Substitutions in a nanobody modelled against a Gemmobacter anti-sigma factor antagonist

The target was an anti-sigma factor antagonist from Gemmobacter. Its site was a mostly helical surface that combined nonpolar side chains with polar and basic ones. The binder was a 112-residue nanobody, numbered here sequentially, as is the target. All structures and changes in binding were computed rather than measured.

Target sequence: MHFATHILNGITFVTPDAARLDASTAPALREMLVGCLDAGAQSVVLDLTGVTFLDSSALGALIAAAKRAGRNGPFAVCGVQPAVARLFALTHMDRVFTVHPSKAEALARSTA

Starting nanobody: EVQLVESGGGLVQAGGSLRLSCVASGITSSLNFMAWYRQPPGNERDWVATIVQDFTNYADSVKGRFTVSRDNAKNTLYLQMNSLEPEDTATYYCWDFGSEIWGQGTLVTVSS

Structure prediction before any mutation:
Amino acid sequence: MHFATHILNGITFVTPDAARLDASTAPALREMLVGCLDAGAQSVVLDLTGVTFLDSSALGALIAAAKRAGRNGPFAVCGVQPAVARLFALTHMDRVFTVHPSKAEALARSTA
Amino acid sequence: EVQLVESGGGLVQAGGSLRLSCVASGITSSLNFMAWYRQPPGNERDWVATIVQDFTNYADSVKGRFTVSRDNAKNTLYLQMNSLEPEDTATYYCWDFGSEIWGQGTLVTVSS
Repeated sequence: MHFATHILNGITFVTPDAARLDASTAPALREMLVGCLDAGAQSVVLDLTGVTFLDSSALGALIAAAKRAGRNGPFAVCGVQPAVARLFALTHMDRVFTVHPSKAEALARSTA
Repeated sequence: EVQLVESGGGLVQAGGSLRLSCVASGITSSLNFMAWYRQPPGNERDWVATIVQDFTNYADSVKGRFTVSRDNAKNTLYLQMNSLEPEDTATYYCWDFGSEIWGQGTLVTVSS
């Protein structure tokens, strides 16, 4: 599993290169996200634009990042495809981490 | 095939406690991706709680009063309900995200 990272306006965007995030990728995903936060990134956004599937292991990785960031902390996701958006709605993940419809919205919200 | 059977409902006075059970059959993995819902009489089905791996998430109306747990040896998900209020009166359902099935429900009636 490989991640593209880049910084825009103080936000570290992390983009997975796979359409599916599952048990085989969840450890690497967690290490990448928690690692950015541990290194002191002021804001970390996971870009899910290319992701069409998450299982419980991948969702656990996102939860781990949210717990590391703390309540109202600097971790969010963006670019959520319909299937993943439905999963987040049904599991109420908006209570755990911030979900933005797009990268542009994540940038706009973080400057406001 | 997957089946979910809820039990433990009944009539209880306000301030009382009940423990609901959801016994799963046909599931070969742990109870890692499940939820509790409830349907008050004449109303829509409302989310109560979700369990993802070892993480639990609760609706605001039940947080601090309800606790989800599981016993993998018995293939059973539990909902411990304390400090029950008349507004908790509903049919309670468990839901398995993996198989996308509901149980039959168990009725809880909380009298004032």

In the starting model, binder F33, V52 and F55 covered a nonpolar patch formed by target L59, I63, L87 and V96, while binder T50 and F97 met target T91. Binder Q53 hydrogen-bonded to target S56, and binder W47, N57, Y58 and D60 gathered around target H92 and R95. Each round modified the baseline, the best design up to that point.

In round 1, with F97→A in CDR3, the modelled complex seemed far more tightly bound. The phenylalanine had rested on target L90 and T91, whereas alanine only grazed target L87. However, binder W95 gained packing against target L87 and L90, and binder T50 gained a hydrogen bond to the target T91 backbone, although binder N57 lost its bond to target H92. Removing the ring probably let its neighbours settle closer. This variant became the baseline.

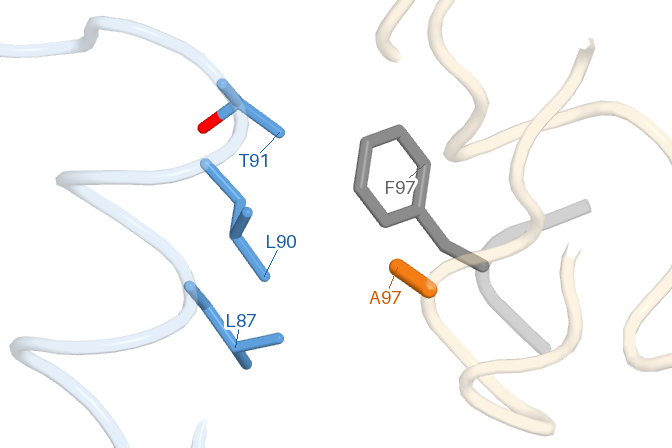
F97→A is shown with the old side chain in gray, the new one in orange, and target L87, L90 and T91 in blue. Dashes in these pictures mark polar contacts in a single prediction; the description keeps to bonds found in a majority of the models.

Round 2 introduced A97→W, and the predicted hold on the target was far looser. Alanine had sat at the edge of target L87, but the tryptophan variant could not be placed reliably. The indole was presumably too large for this space, and A97 was kept.

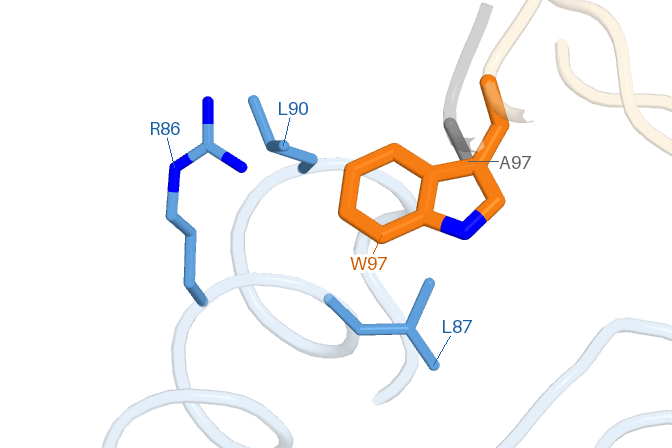
A97→W is shown beside target R86, L87 and L90.

In round 3, F55→V in CDR2 and W95→E in CDR3 gave much weaker computed binding. F55 had covered target I63, K67 and V96, and W95 had covered target L87, L90 and T91. No dependable binding arrangement emerged without them. Lost aromatic surface and a charge near leucines were plausible causes, but the two substitutions could not be judged separately. Neither was retained.

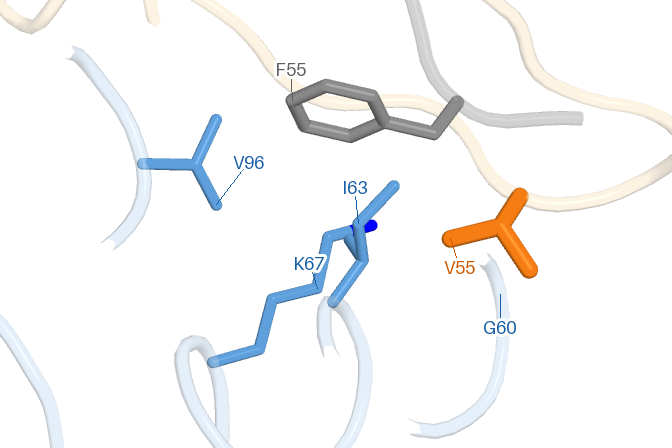
F55→V is shown with target G60, I63, K67 and V96.

Round 4, T50→D in CDR2, amounted to a large downgrade in predicted binding. Threonine had both touched target T91 and hydrogen-bonded to its backbone, while the aspartate variant had no trustworthy placement. A carboxylate is costly to shield from water, which may explain the result. T50 stayed.

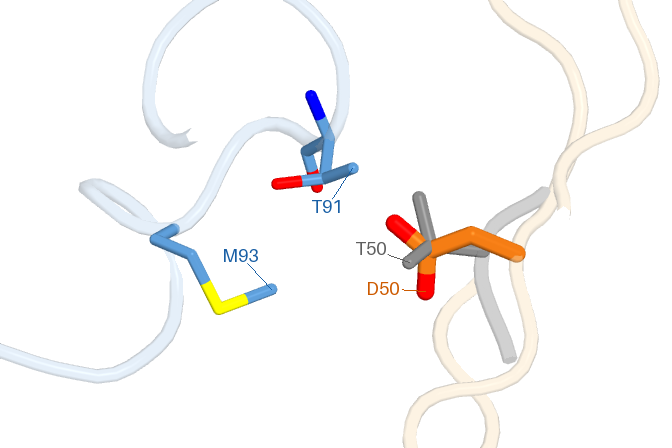
T50→D is shown near target T91 and M93, with the variant laid onto the earlier design's pose.

With Q53→Y in CDR2 in round 5, the modelled complex seemed far more loosely bound. Glutamine had hydrogen-bonded to target S56, and its replacement left the binder's position uncertain. A rigid ring may have suited this polar spot less well than a flexible chain. The baseline was unchanged.

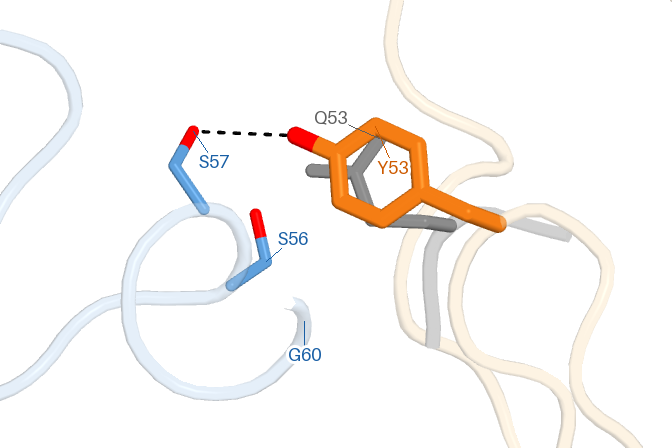
Q53→Y is shown with target S56, S57 and G60.

Round 6 combined Q53→R with E100→D in CDR3, and the predicted hold was tighter. Arginine lay along target S56 and S57, with the hydrogen bond now going to S57. The shorter acid at binder position 100 preserved a salt bridge to target R86. The added reach of arginine offered an explanation, although this round did not isolate it. Both substitutions entered the baseline.

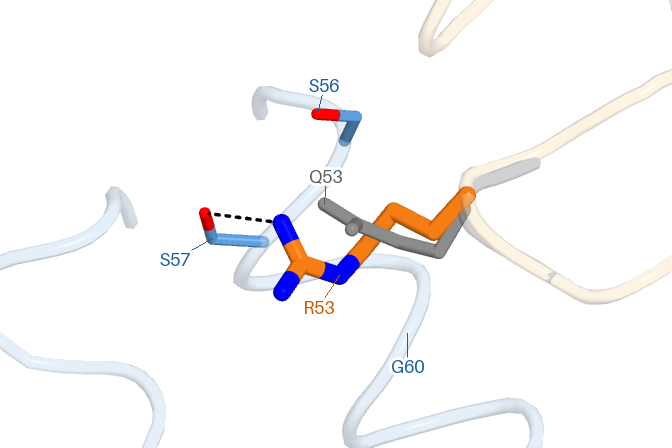
Q53→R is shown with target S56, S57 and G60.

For V52→L in CDR2 in round 7, the computed binding was much weaker. Valine had nestled among target S56, L59 and I63, but no credible complex was found with leucine. Because both are nonpolar, size or branching was the likelier problem. V52 was retained.

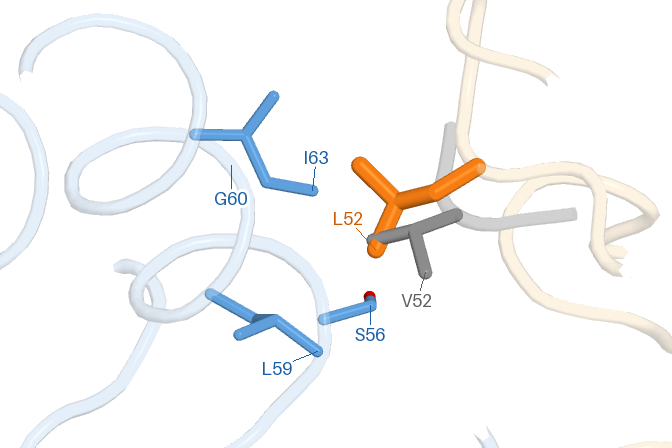
V52→L is shown among target S56, L59, G60 and I63.

Round 8, D100→S, was a downgrade in predicted binding. The salt bridge to target R86 gave way to a marginal contact. Binder F33 also lost contact with target D55, and binder Y58 lost its backbone hydrogen bond to target R95. A negative charge near R86 appeared useful, and D100 stayed.

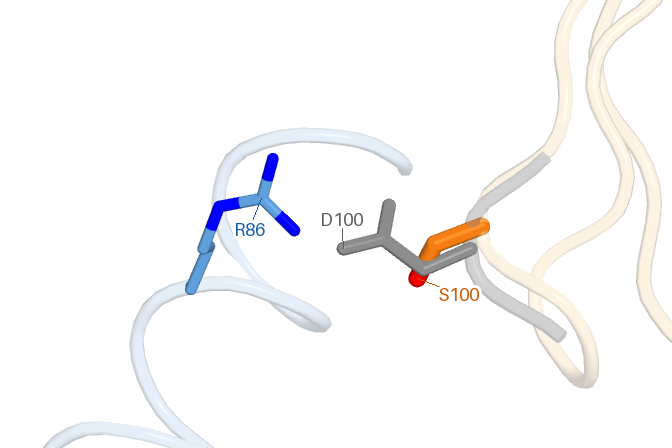
D100→S is shown beside target R86.

With W95→F in round 9, the modelled complex seemed about as tightly bound as before. The smaller ring still met target L90 but gave up L87 and T91, and binder F33 lost its packing against target D55 and S56. An aromatic ring on L90 may have been sufficient. The baseline kept W95.

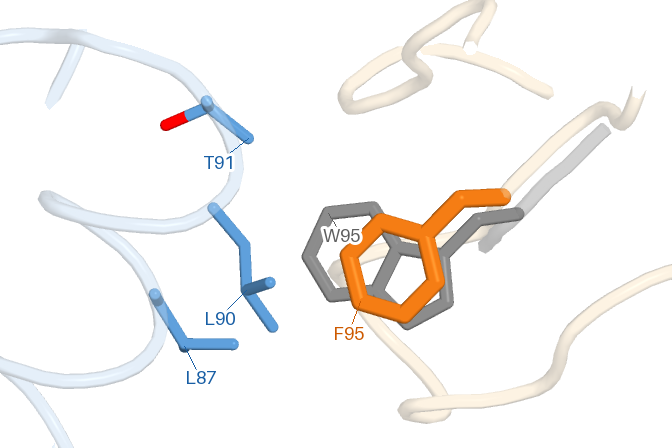
W95→F is shown with target L87, L90 and T91.

Round 10 introduced V52→E, and the predicted hold was far looser. The variant had no reliable fit to the site. Glutamate would have brought extra length and a charge to where valine met target L59 and I63, both probably unfavorable. It was not carried forward.

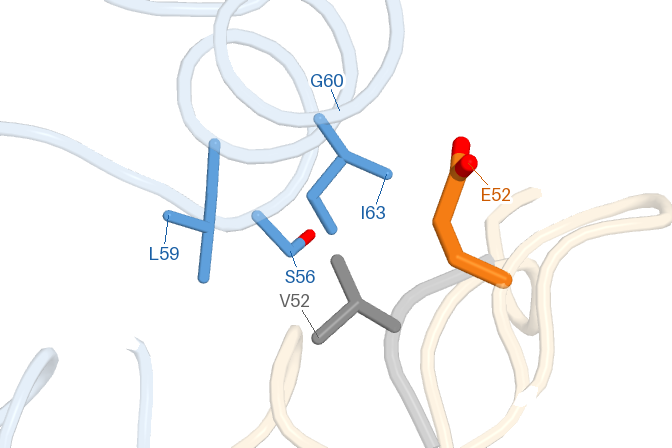
V52→E is shown among target S56, L59, G60 and I63.

In round 11, R53→S gave weaker computed binding. Arginine had contacted target S56 and S57 and hydrogen-bonded to the latter, whereas serine only brushed S56. Although polar, serine seemed too short to span the gap, and R53 remained.

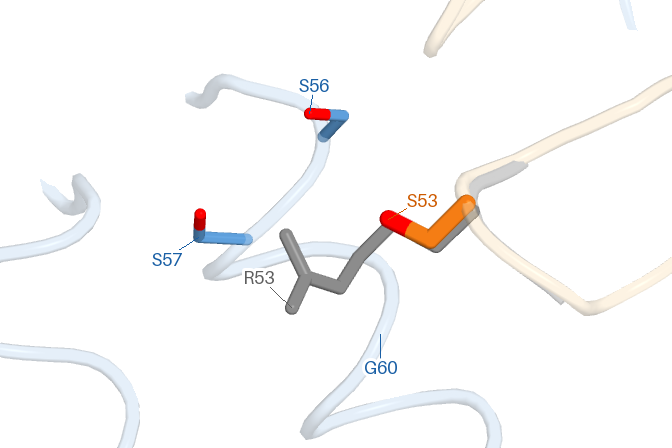
R53→S is shown with target S56, S57 and G60.

Round 12, A97→L, represented a large downgrade in predicted binding. Leucine made only glancing contact with target L87, L90 and T91. The hydrogen bond from binder T50 to target T91 disappeared, as did the packing of binder W95 on target L87 and binder R53 on target S56, while binder N57 regained its bond to target H92. This partly reversed round 1, suggesting that bulk here held neighbouring residues off the target. A97 stayed.

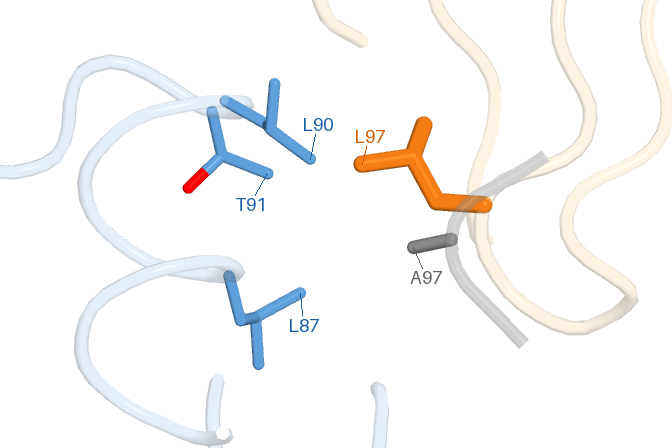
A97→L is shown beside target L87, L90 and T91.

With A35→S in CDR1 and R53→S in round 13, the modelled complex seemed far more loosely bound. Binder S53 made no lasting contact, and binder S35 skimmed target L90 and T91, where alanine had skimmed only L90. The loss exceeded that for R53→S alone, implying an added cost from A35→S that these faint contacts did not explain. Both were dropped.

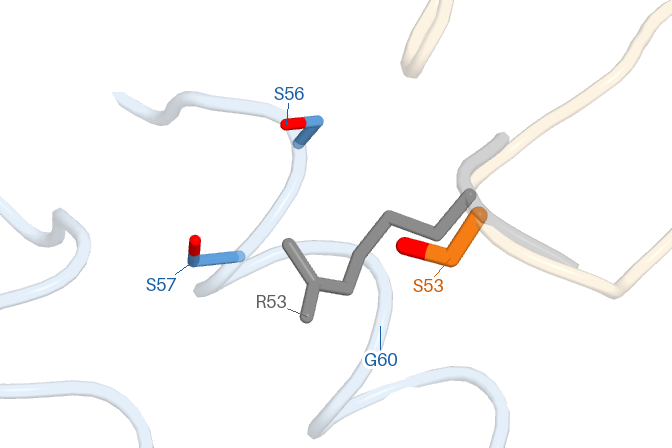
R53→S is shown near target S56, S57 and G60.

Round 14 introduced F33→L in CDR1, and the predicted hold was tighter. Leucine kept the contacts with target S56, L59 and L87 but not those with D55 and T91, and binder W95 lost its packing against target L87. These losses did not account for the gain, although a smaller side chain may have fitted more comfortably. L33 joined the baseline.

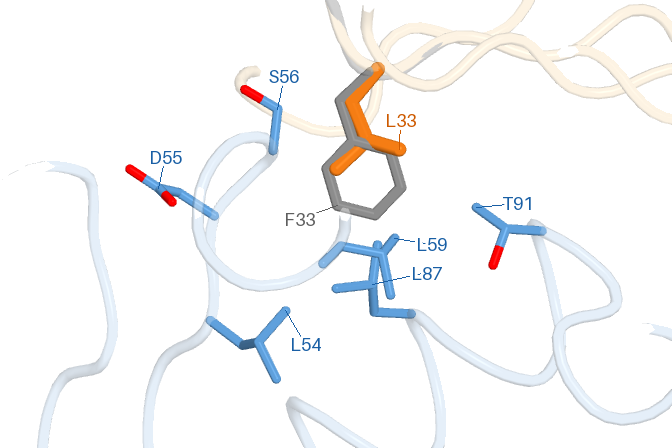
F33→L is shown with target D55, S56, L59, L87 and T91.

For N32→G in CDR1 together with T50→A in round 15, the computed binding was much weaker. Binder position 32 stayed at the fringe of target S56. Alanine still touched target T91 but could not hydrogen-bond to its backbone, and a new contact between binder W102 and target L90 did not compensate. The missing bond, a more flexible loop with glycine, or both could have been responsible. Neither substitution was kept.

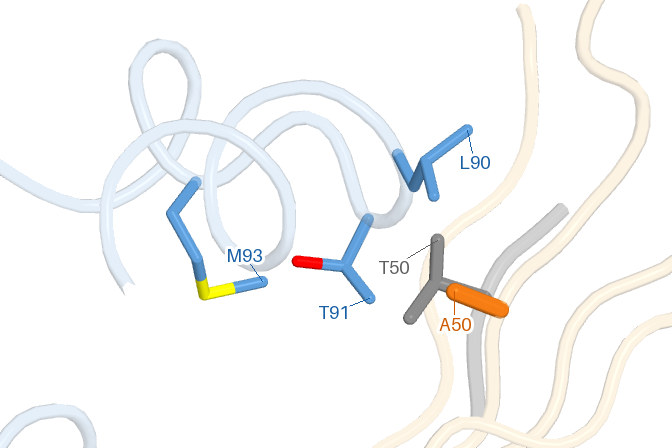
T50→A is shown with target L90, T91 and M93.

Round 16, D100→E, was roughly neutral for predicted binding. Unlike aspartate, glutamate formed no persistent salt bridge with target R86 in this design. Given the result with serine, a nearby negative charge may have mattered more than a fixed pairing. This reversal also pointed to Q53→R as the likelier source of the gain in round 6. D100 remained.

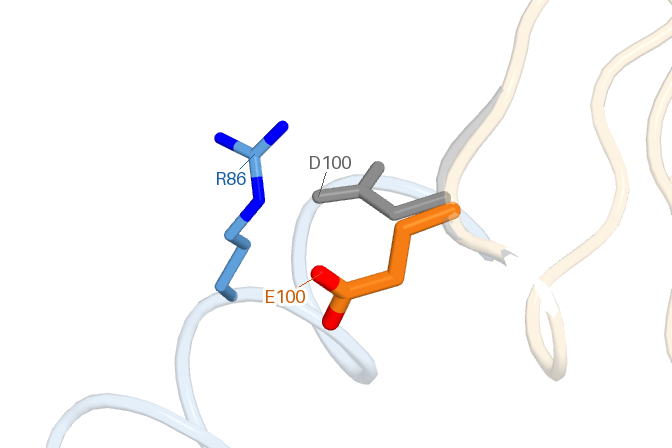
D100→E is shown beside target R86.

With T50→P in round 17, the modelled complex seemed about as tightly bound as the baseline. Proline stayed against target T91 without the hydrogen bond, and binder L33 lost contact with target L59. Binder N57, however, gained hydrogen bonds to the backbone of target T91 and H92, which may have offset those losses. T50 was kept.

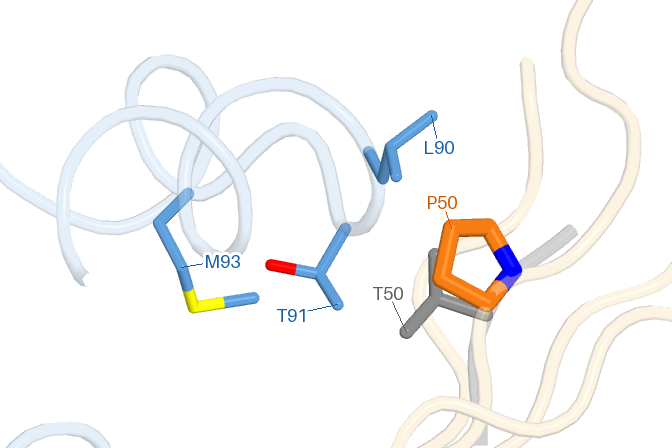
T50→P is shown with target L90, T91 and M93.

Round 18 introduced Y58→N in CDR2, and the predicted hold was neither clearly tighter nor looser. The backbone hydrogen bond to target R95 faded to a slight contact, but binder K63 also no longer sat close to that arginine. Relief of this like-charge pairing may have balanced the lost bond. Y58 stayed.

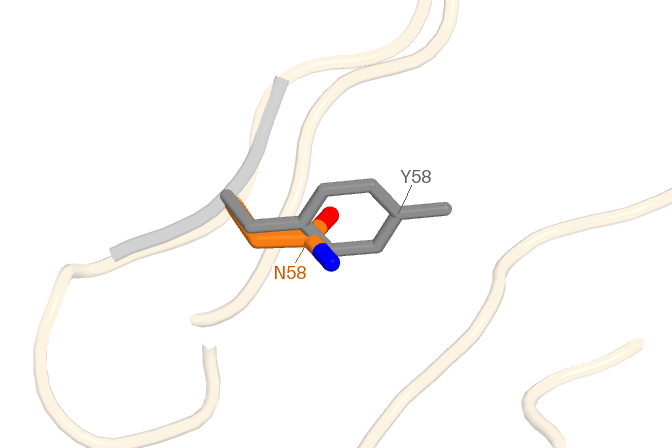
Y58→N is shown with no target residue near enough to be drawn.

The best design was the baseline established in round 14, carrying F33→L, Q53→R, F97→A and E100→D. Its interface was modelled with confidence, and it was predicted to bind far better than the starting nanobody.

Final nanobody: EVQLVESGGGLVQAGGSLRLSCVASGITSSLNLMAWYRQPPGNERDWVATIVRDFTNYADSVKGRFTVSRDNAKNTLYLQMNSLEPEDTATYYCWDAGSDIWGQGTLVTVSS

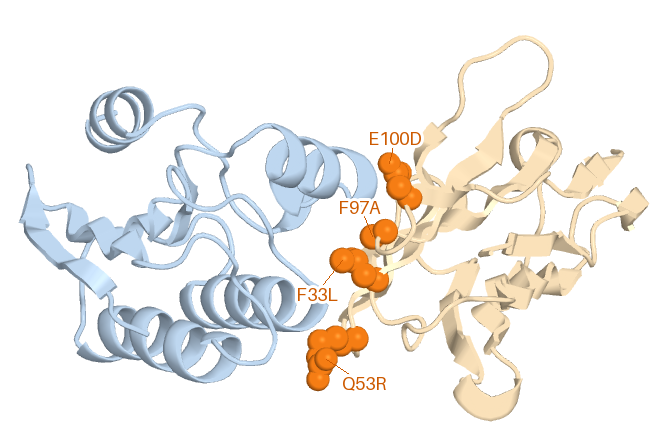
The whole final complex is shown with the target in pale blue, the binder in pale orange, and the side chains that differ from the start as orange spheres.

Overall, the predictions favored closely sized nonpolar side chains over the target's helices. On the binder, these were leucine at 33 against target L59 and L87, valine at 52 against target L59 and I63, and an aromatic ring at 95 against target L90. Binder F55 covered target I63, K67 and V96, although it was never varied alone. Position 97 did best with alanine, which apparently left room for its neighbours.

Among polar contacts, the predictions favored a long arginine at binder position 53 reaching target S57, an acid at 100 near target R86, and a hydrogen bond to the target T91 backbone from binder T50 or N57. The binder's framework added contacts whose value went untested: Y37 bonded to the target L90 backbone, W47 lay against target H92 and R95, and D60 paired with target R95. In the binder, the predictions disfavored bulk at 97, longer or charged side chains at 52, aspartate at 50, tyrosine or serine at 53, and loss of the negative charge at 100.